Designing a minibinder against an archaeal DUF1922 protein

The target is a DUF1922 domain-containing protein from a Candidatus Bathyarchaeota archaeon, and the sequence used here may be one domain of it. Its binding site combines one face of a helix with neighboring strands and loops.

Target sequence: MKKGKGFRKRGLNVTITHIVRCIRCGELLLAKNEQETRTCPYCGNRILIEKTQKVASAQSAYEASVLLRKMKEETAARKNLTADRGS

Starting minibinder, 69 residues: SEDDRIVGQVIMILLDVANMYNDQKGLSSRVMRRLTREVIRIARANKGKSFEEAMKLVVEAIESIVAQQ

Predicted starting complex, target first:
């Protein structure tokens, strides 16, 4: 019997890292599947992981961070498209 | 520069990773300051690499430090 976070990760994907959206401020942030709650570092809202919108998921913090960056780049690209008109 | 922008992105996203572990494990302020300095140091030391390559190195360093606690 295993307990604790990530101890069943071999072959079971129990260490999944989620990208979640804070309902209070709308920011995307990372949360481990094992966590019950996550405090949003942007606004301080206490997020219940089970009930929070999971925008994407990955098997590691590394993979989730790559996805998170891609999502933030997509937002920045949309801003750059509108900003290009500012010459 | 584009390299500087990538370094900034690595730092910002990986401080989020460090914050996630702090929220999960309750790291001390001293450990959090160490993680912050290490994220910045490694990201800057690998300037010129792709985001993915630099990210991998920094995540490994964060997880190593967290495991020591």
């Amino acid at each position: 019997m295993k307990k604790g976070k990530g101890f069943r990760k071999r072959g079971l994907n129990v260490t999944i890292t989620h990208i979640v959206r804070c309902i209070r401020c709308g920011e995307l942030l990372l949360a481990k599947n094992e966590q019950e709650t996550r405090t949003c570092p942007y606004c301080g809202n206490r997020i219940l992981i089970e009930k929070t919108q999971k925008v994407a998921s990955a098997q590691s913090a590394y993979e989730a961070s790559v996805l998170l960056r891609k999502m933030k780049e997509e937002t920045a690209a949309r801003k750059n498209l509108t900003a290009d008109r500012g010459s | 520069s584009e390299d500087d922008r990538i370094v900034g992105q690595v730092i910002m996203i990986l401080l989020d990773v460090a914050n996630m572990y702090n929220d999960q494990k309750g790291l001390s302020s001293r450990v959090m300051r160490r993680l912050t300095r290490e994220v910045i140091r490694i990201a800057r030391a690998n300037k010129g690499k792709s985001f993915e390559e630099a990210m991998k190195l920094v995540v490994e360093a964060i997880e190593s430090i967290v495991a020591q606690q």

The target's helix presents Y62, S65, V66, L68, R69 and E73, while its strands and loops supply T17, L28 through K32, Q35, T37 through T39, P41 and Y42. Helix 1 of the binder spans both regions, and helix 3 rests against the target's helix. All structures and effects on binding described here are computed estimates, untested by experiment. Each mutant is made from the best design so far, called the parent, and is compared with it.

1. The binder bearing D23E is predicted to perform like the parent. In helix 1, binder D23 lies against target R38 and hydrogen bonds to target Q35 and T39. The longer glutamate keeps the T39 bonds, gives up Q35 and forms a salt bridge with R38, while binder N19 loses its own bond to that arginine. These exchanges seem to cancel, and the parent stays.

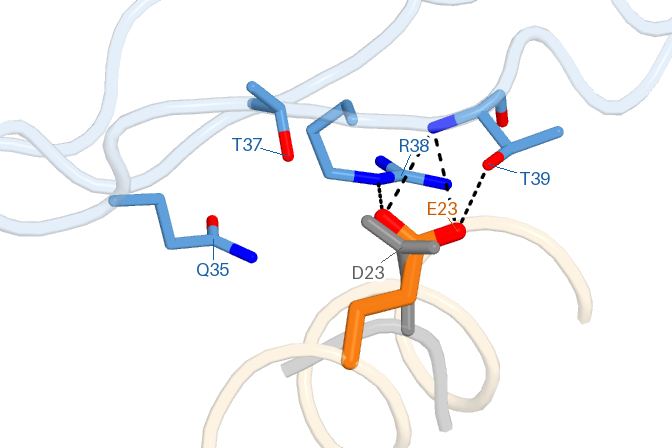
D23E is shown with the old side chain in gray, the new one in orange, and target Q35, T37, R38 and T39 in blue. Throughout, dashed lines are the polar contacts of just the one model drawn; the description keeps to bonds found in a majority of the models.

2. Relative to the parent, D23P sharply lowers predicted affinity. The mutant cannot be placed reliably on the target, so its contacts are unknown. Proline cannot supply the aspartate's side-chain hydrogen bonds, and it lacks the amide hydrogen that a helical backbone uses. It probably both removes contacts and distorts helix 1. The edit is dropped.

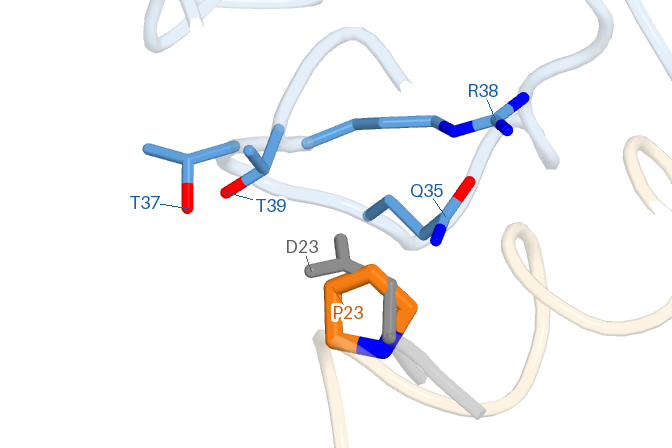
D23P is shown beside target Q35, T37, R38 and T39.

3. With Q9E in place, the binder is expected to bind less well. Binder Q9, in helix 1, rests against target R69 and hydrogen bonds to it. Glutamate makes a salt bridge there instead, but also brings a negative charge close to target E73. That repulsion may outweigh the new attraction, since a charge feels all of its neighbors. Glutamine stays.

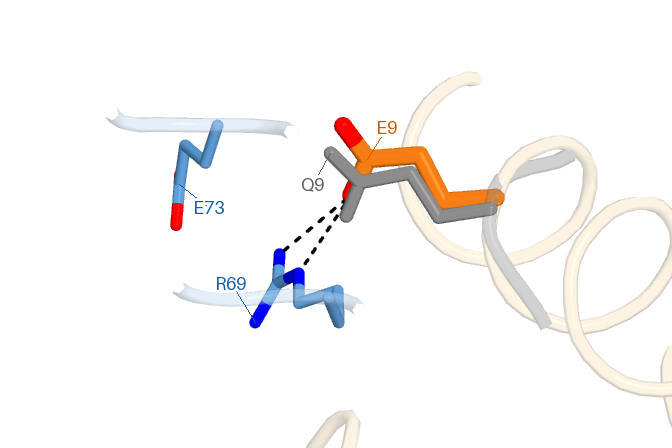
Q9E is shown beside target R69 and E73.

4. For D16R, the predicted consequence for complex formation is a large loss. Binder D16, midway along helix 1, sits against target L29 and forms a salt bridge with target R38. No dependable bound arrangement emerges for the mutant. Arginine would put a bulky positive group beside R38, likely turning attraction into repulsion, and it is not kept.

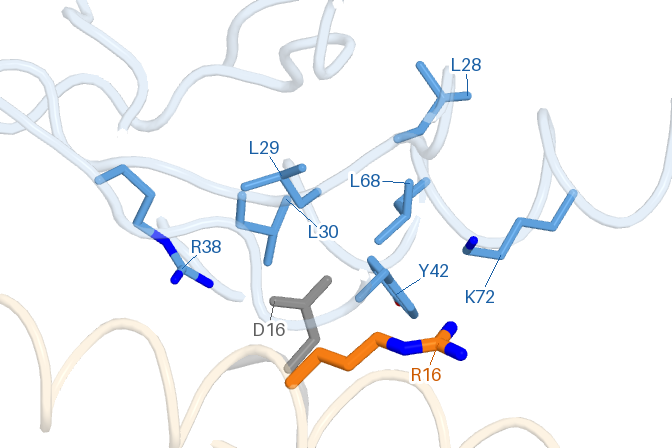
The D16R mutant is laid onto the parent's pose, with target L28, L29, L30, R38, Y42, L68 and K72 drawn.

5. Incorporating N19G is predicted to boost affinity. Binder N19, in helix 1, hydrogen bonds to target R38 and leans on target P41, whereas glycine only grazes R38. In exchange, binder D16 gains contact with target L30 and a hydrogen bond from its own backbone to R38. Glycine usually destabilizes a helix, but here removing the side chain may let the helix settle closer to the strands. This mutant becomes the parent.

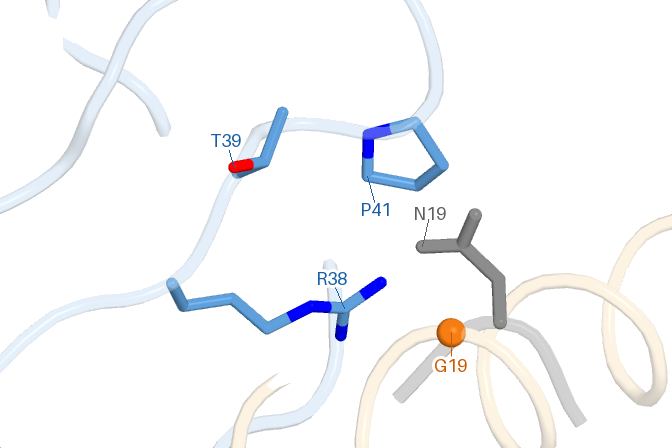
N19G is shown beside target R38, T39 and P41.

6. The binder bearing A18I outperforms the parent in predicted binding. Neither alanine nor isoleucine at this helix 1 position makes a lasting contact with the target, so the interface does not explain the gain. The larger hydrophobic side chain might improve packing within the binder. The edit is carried forward, making the parent A18I+N19G.

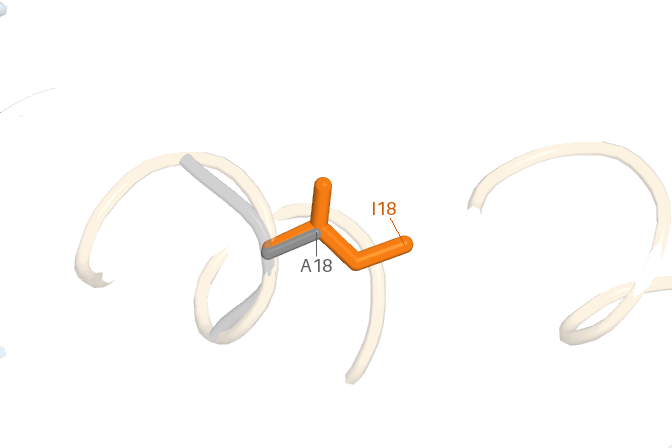
A18I is shown with no target residue close enough to draw.

7. Against this parent, Y21A greatly lowers computed affinity. Binder Y21, in helix 1, lies against target K32, and alanine loses that contact. The bond from the binder's D16 backbone to target R38 also disappears, as does the contact of binder Q24 with target Q35. An aromatic ring offers a broad surface for the hydrocarbon part of a lysine, and this one may help seat the surrounding helix. Tyrosine is retained.

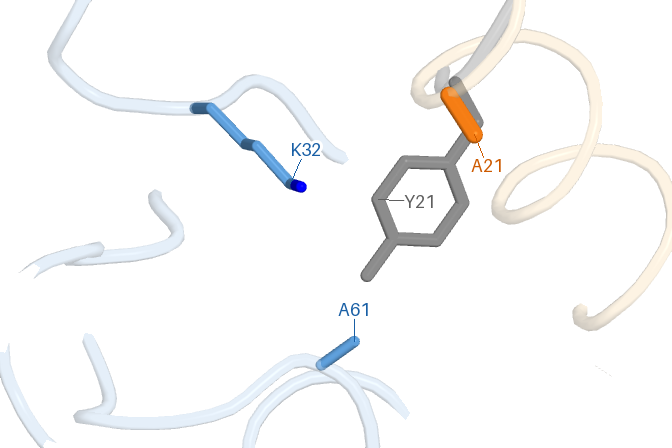
Y21A is shown beside target K32 and A61.

8. With D23F in place, weaker binding is expected. In the current parent, binder D23 forms a salt bridge with target R38 and a hydrogen bond to the backbone of target T39. Phenylalanine touches both residues but can make neither interaction, and binder M20 loses its backbone bond to target Q35. Since glutamate is tolerated, the position appears to need polar bonding as well as packing. The parent stands.

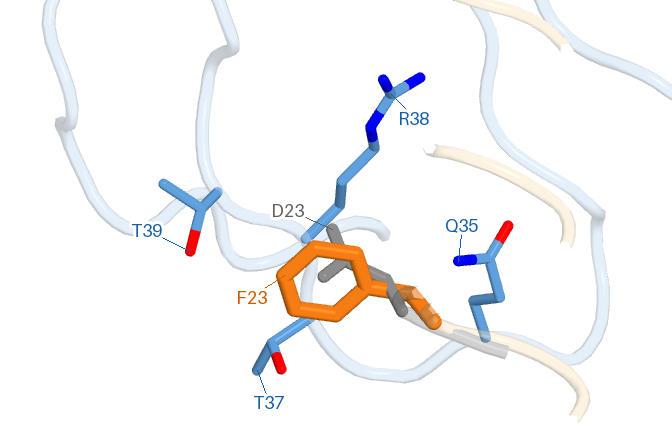
D23F is shown beside target Q35, T37, R38 and T39.

9. Q9R brings a large loss in modeled complex formation. Binder Q9 now hydrogen bonds to both target R69 and E73, whereas arginine finds no stable partner. Binder R5 also loses its salt bridge to E73 and binder I13 leaves target L68, although binder V59 gains contact with target A61. A long positive side chain near R69 may displace this end of helix 1. The edit is discarded.

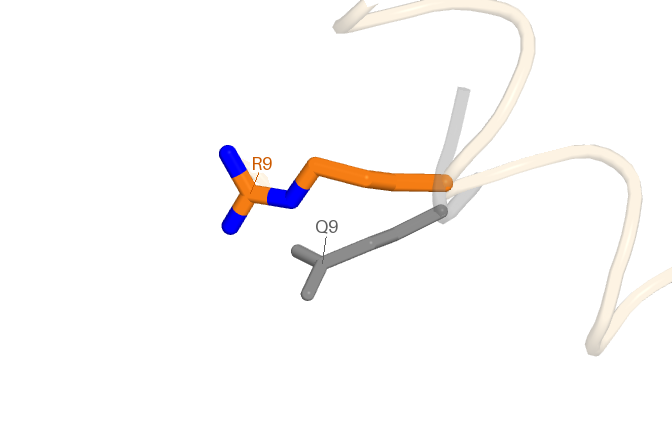
Q9R is shown with the parent laid onto the mutant's pose and no target residue close enough to draw.

10. Incorporating Q9T is expected to reduce affinity. The shorter threonine only brushes target R69 and E73, forfeiting the glutamine's hydrogen bonds. Binder I13 picks up target K72, but in helix 3, binder F51 and M55 lose contact with target V66 and Y62, respectively. Together, the edits at position 9 suggest a need for a neutral side chain that can reach both charged partners, donating and accepting hydrogen bonds. Glutamine stays.

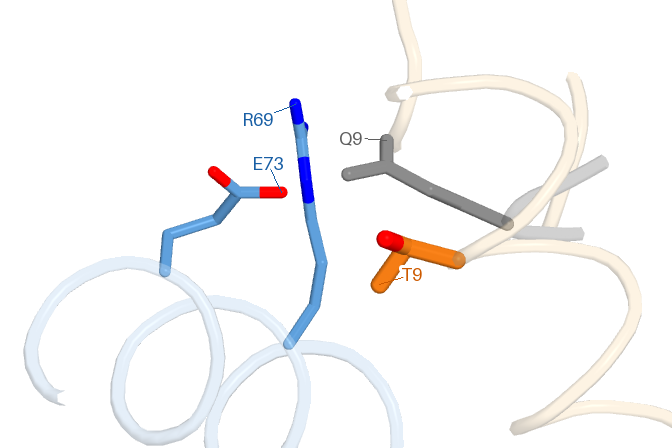
Q9T is shown beside target R69 and E73.

11. The binder bearing S64E performs about like the parent in the predictions. Position 64 lies in helix 3, where neither side chain engages the target consistently. The backbone bond from binder M20 to target Q35 is lost at no evident cost, suggesting that it contributes little. The edit is not carried forward.

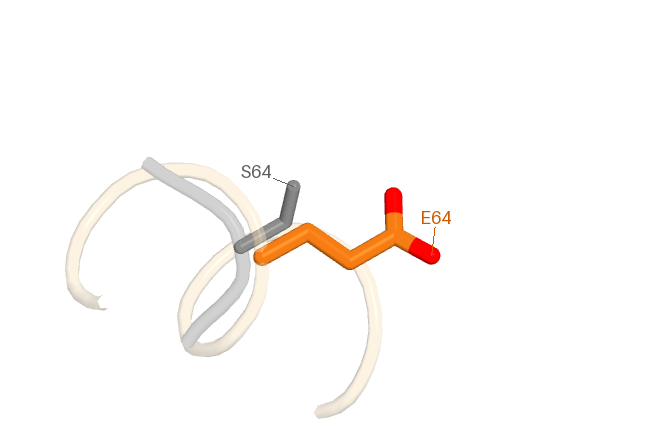
S64E is shown with no target residue close enough to draw.

12. With the parent as the baseline, D16P lowers predicted affinity severely. Proline preserves the contact with target L29 and the bond from the binder's backbone to target R38. However, it loses the R38 salt bridge, the packing against target L30 and the hydrogen bond to the L30 backbone. A new contact between binder L15 and target P41 evidently cannot compensate, and proline may also bend the helix. Aspartate is retained.

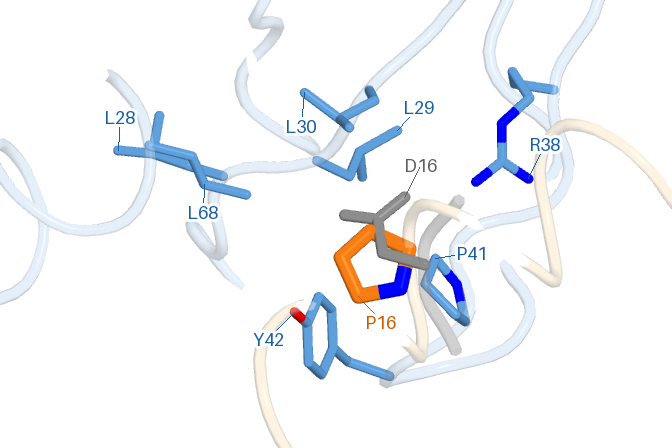
D16P is shown among target L28, L29, L30, R38, P41, Y42 and L68.

13. With R5A in place, the binder is predicted to bind less well. Binder R5, early in helix 1, forms a salt bridge with target E73 while lying near the like charge of target R69. Alanine removes both interactions, and the backbone of binder E52 loses its hydrogen bond to target Y62. The contacts alone do not settle which change is responsible. The parent is unchanged.

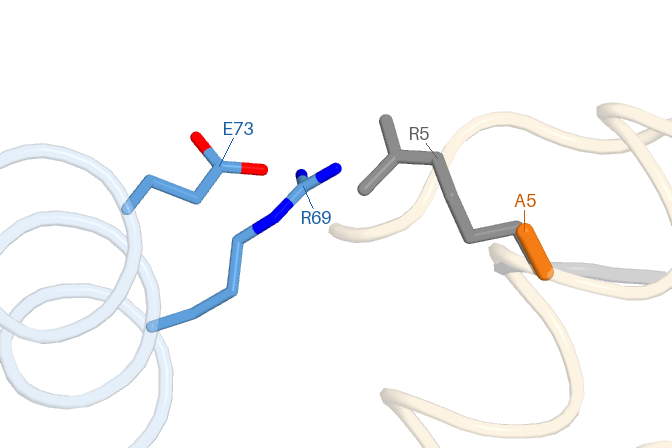
R5A is shown beside target R69 and E73.

14. The computed effect of G19L on complex formation is a loss. Where glycine just skims target R38, leucine rests on target P41, as the original asparagine does. The bond from the binder's D16 backbone to R38 disappears. Both larger residues lack that bond, supporting the inference that a side chain here hinders close approach. Glycine stays.

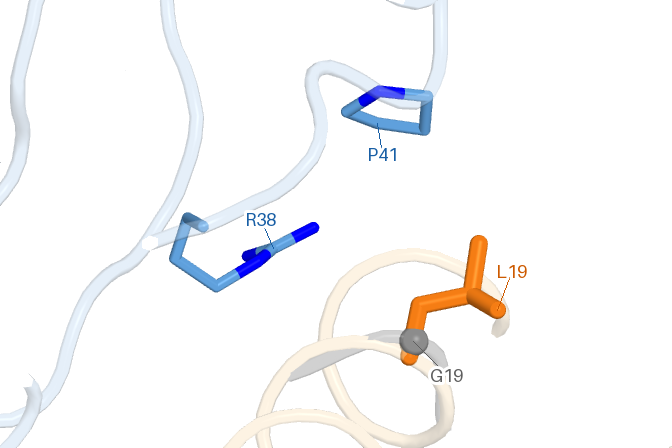
G19L is shown beside target R38 and P41.

15. Incorporating Q24E leaves predicted affinity about the same. Binder Q24, late in helix 1, hydrogen bonds to target E34 and touches target Q35. Glutamate keeps the Q35 contact and adds one with target K32, but now faces E34 as a like charge. The gain and the penalty may balance, and the edit is not adopted.

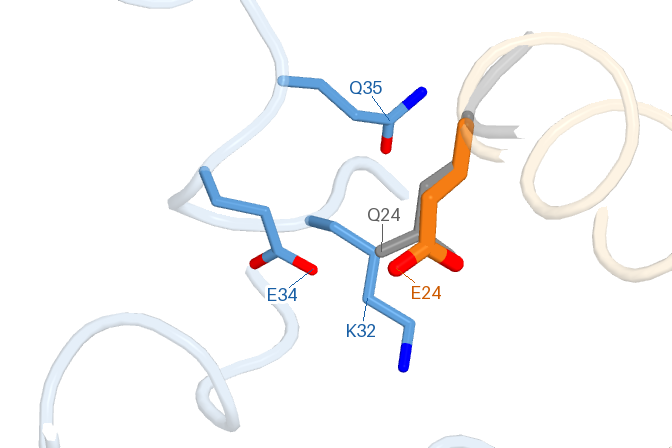
Q24E is shown beside target K32, E34 and Q35.

16. The binder bearing V58A is predicted to outperform the parent. This helix 3 position has no persistent target contact before or after the edit. Elsewhere, binder Q24 trades its hydrogen bond to target E34 for contact with target K32, which does not clearly explain the gain. Alanine favors a helix more than beta-branched valine does, so the benefit may arise within the binder's fold. The parent becomes A18I+N19G+V58A.

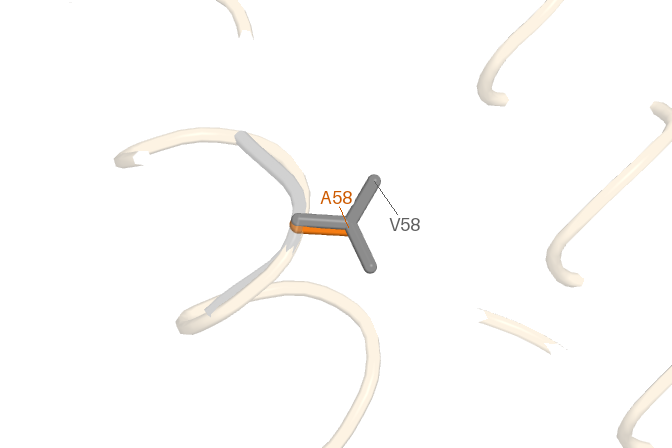
V58A is shown with no target residue close enough to draw.

17. Compared with that parent, D16S greatly lowers modeled affinity. Serine still hydrogen bonds to target R38 and the backbone of target L30, but it loses the aspartate's salt bridge and its packing against target L29, L30 and P41. Hydrogen bonds alone thus seem insufficient. As with arginine and proline, the result points to a need for the charge and fit of aspartate, which stays.

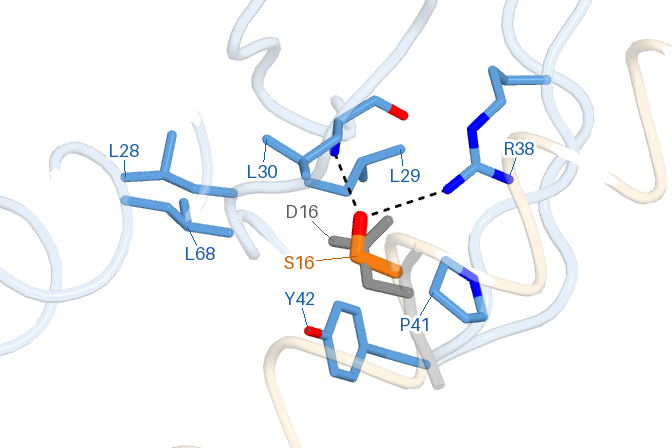
D16S is shown among target L28, L29, L30, R38, P41, Y42 and L68.

18. With R5N in place, the binder is expected to bind about as well as the parent. Like alanine, asparagine makes no sustained target contact, giving up both the salt bridge to target E73 and the proximity to target R69. Losing that bridge is therefore not enough to explain the R5A result. Polarity may matter, or the difference may reflect the two mutants' different parents. The edit is not kept.

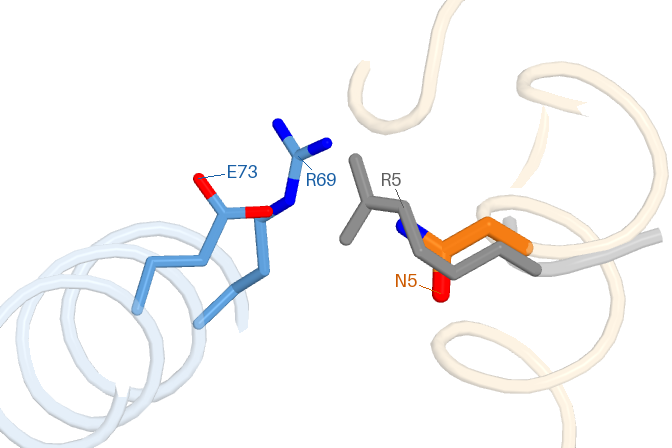
R5N is shown beside target R69 and E73.

19. K56L makes no appreciable difference to predicted complex formation. Binder K56, in helix 3, lies against the ring of target Y62, and leucine does the same. The contact probably relies on hydrocarbon surface, which both provide, more than on charge. The parent is retained.

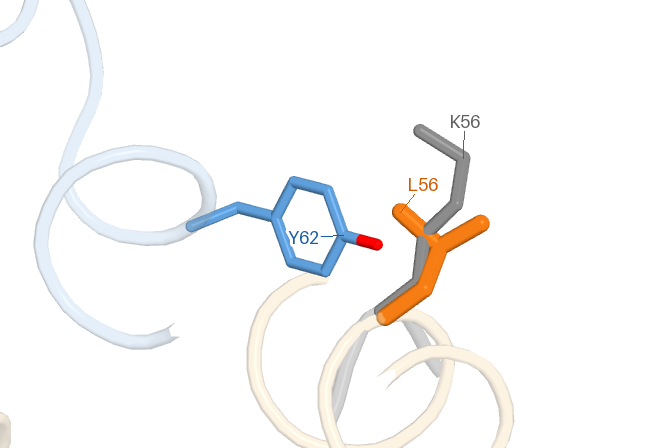
K56L is shown beside target Y62.

The best design overall is A18I+N19G+V58A. It is predicted to bind far better than the starting design, and its interface is modeled with confidence.

Final sequence: SEDDRIVGQVIMILLDVIGMYNDQKGLSSRVMRRLTREVIRIARANKGKSFEEAMKLAVEAIESIVAQQ

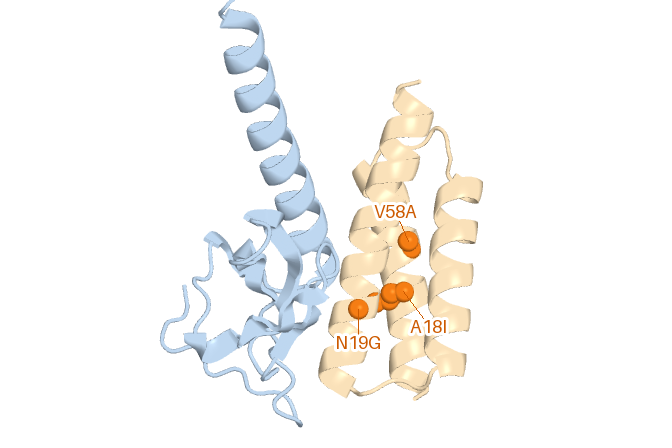
The whole final complex is shown with the target in pale blue, the binder in pale orange, and the edits A18I+N19G+V58A as orange spheres.

Along the target's strands and loops, the predictions favor acidic binder residues around target R38. Binder position 16 calls for aspartate, which combines a salt bridge, close packing and a bond to the target's L30 backbone. Position 23 accepts aspartate or glutamate, either of which bonds to the target's T39 backbone. Between them, glycine is preferred at 19, apparently because it leaves room. Tyrosine is favored at 21, against target K32. Binder M20 spreads over target T17, L30, A31, K32 and R38, and binder M12 meets target Y42, although no edit tests either methionine.

Along the target's helix, the predictions favor neutral glutamine at binder position 9, linking target R69 and E73, while position 5 accepts arginine or asparagine. Binder I13, F51, M55 and V59, also untested, supply hydrophobic packing from target Y62 to R69, and either lysine or leucine serves at binder position 56. Away from direct contact, isoleucine at 18 and alanine at 58 are preferred, possibly for their effects on the binder's own structure.

The binder edits that the predictions advise against are proline at 16 or 23, arginine or serine at 16, phenylalanine at 23, a charged or shorter side chain at 9, added bulk at 19, and trimming 5 or 21 to alanine.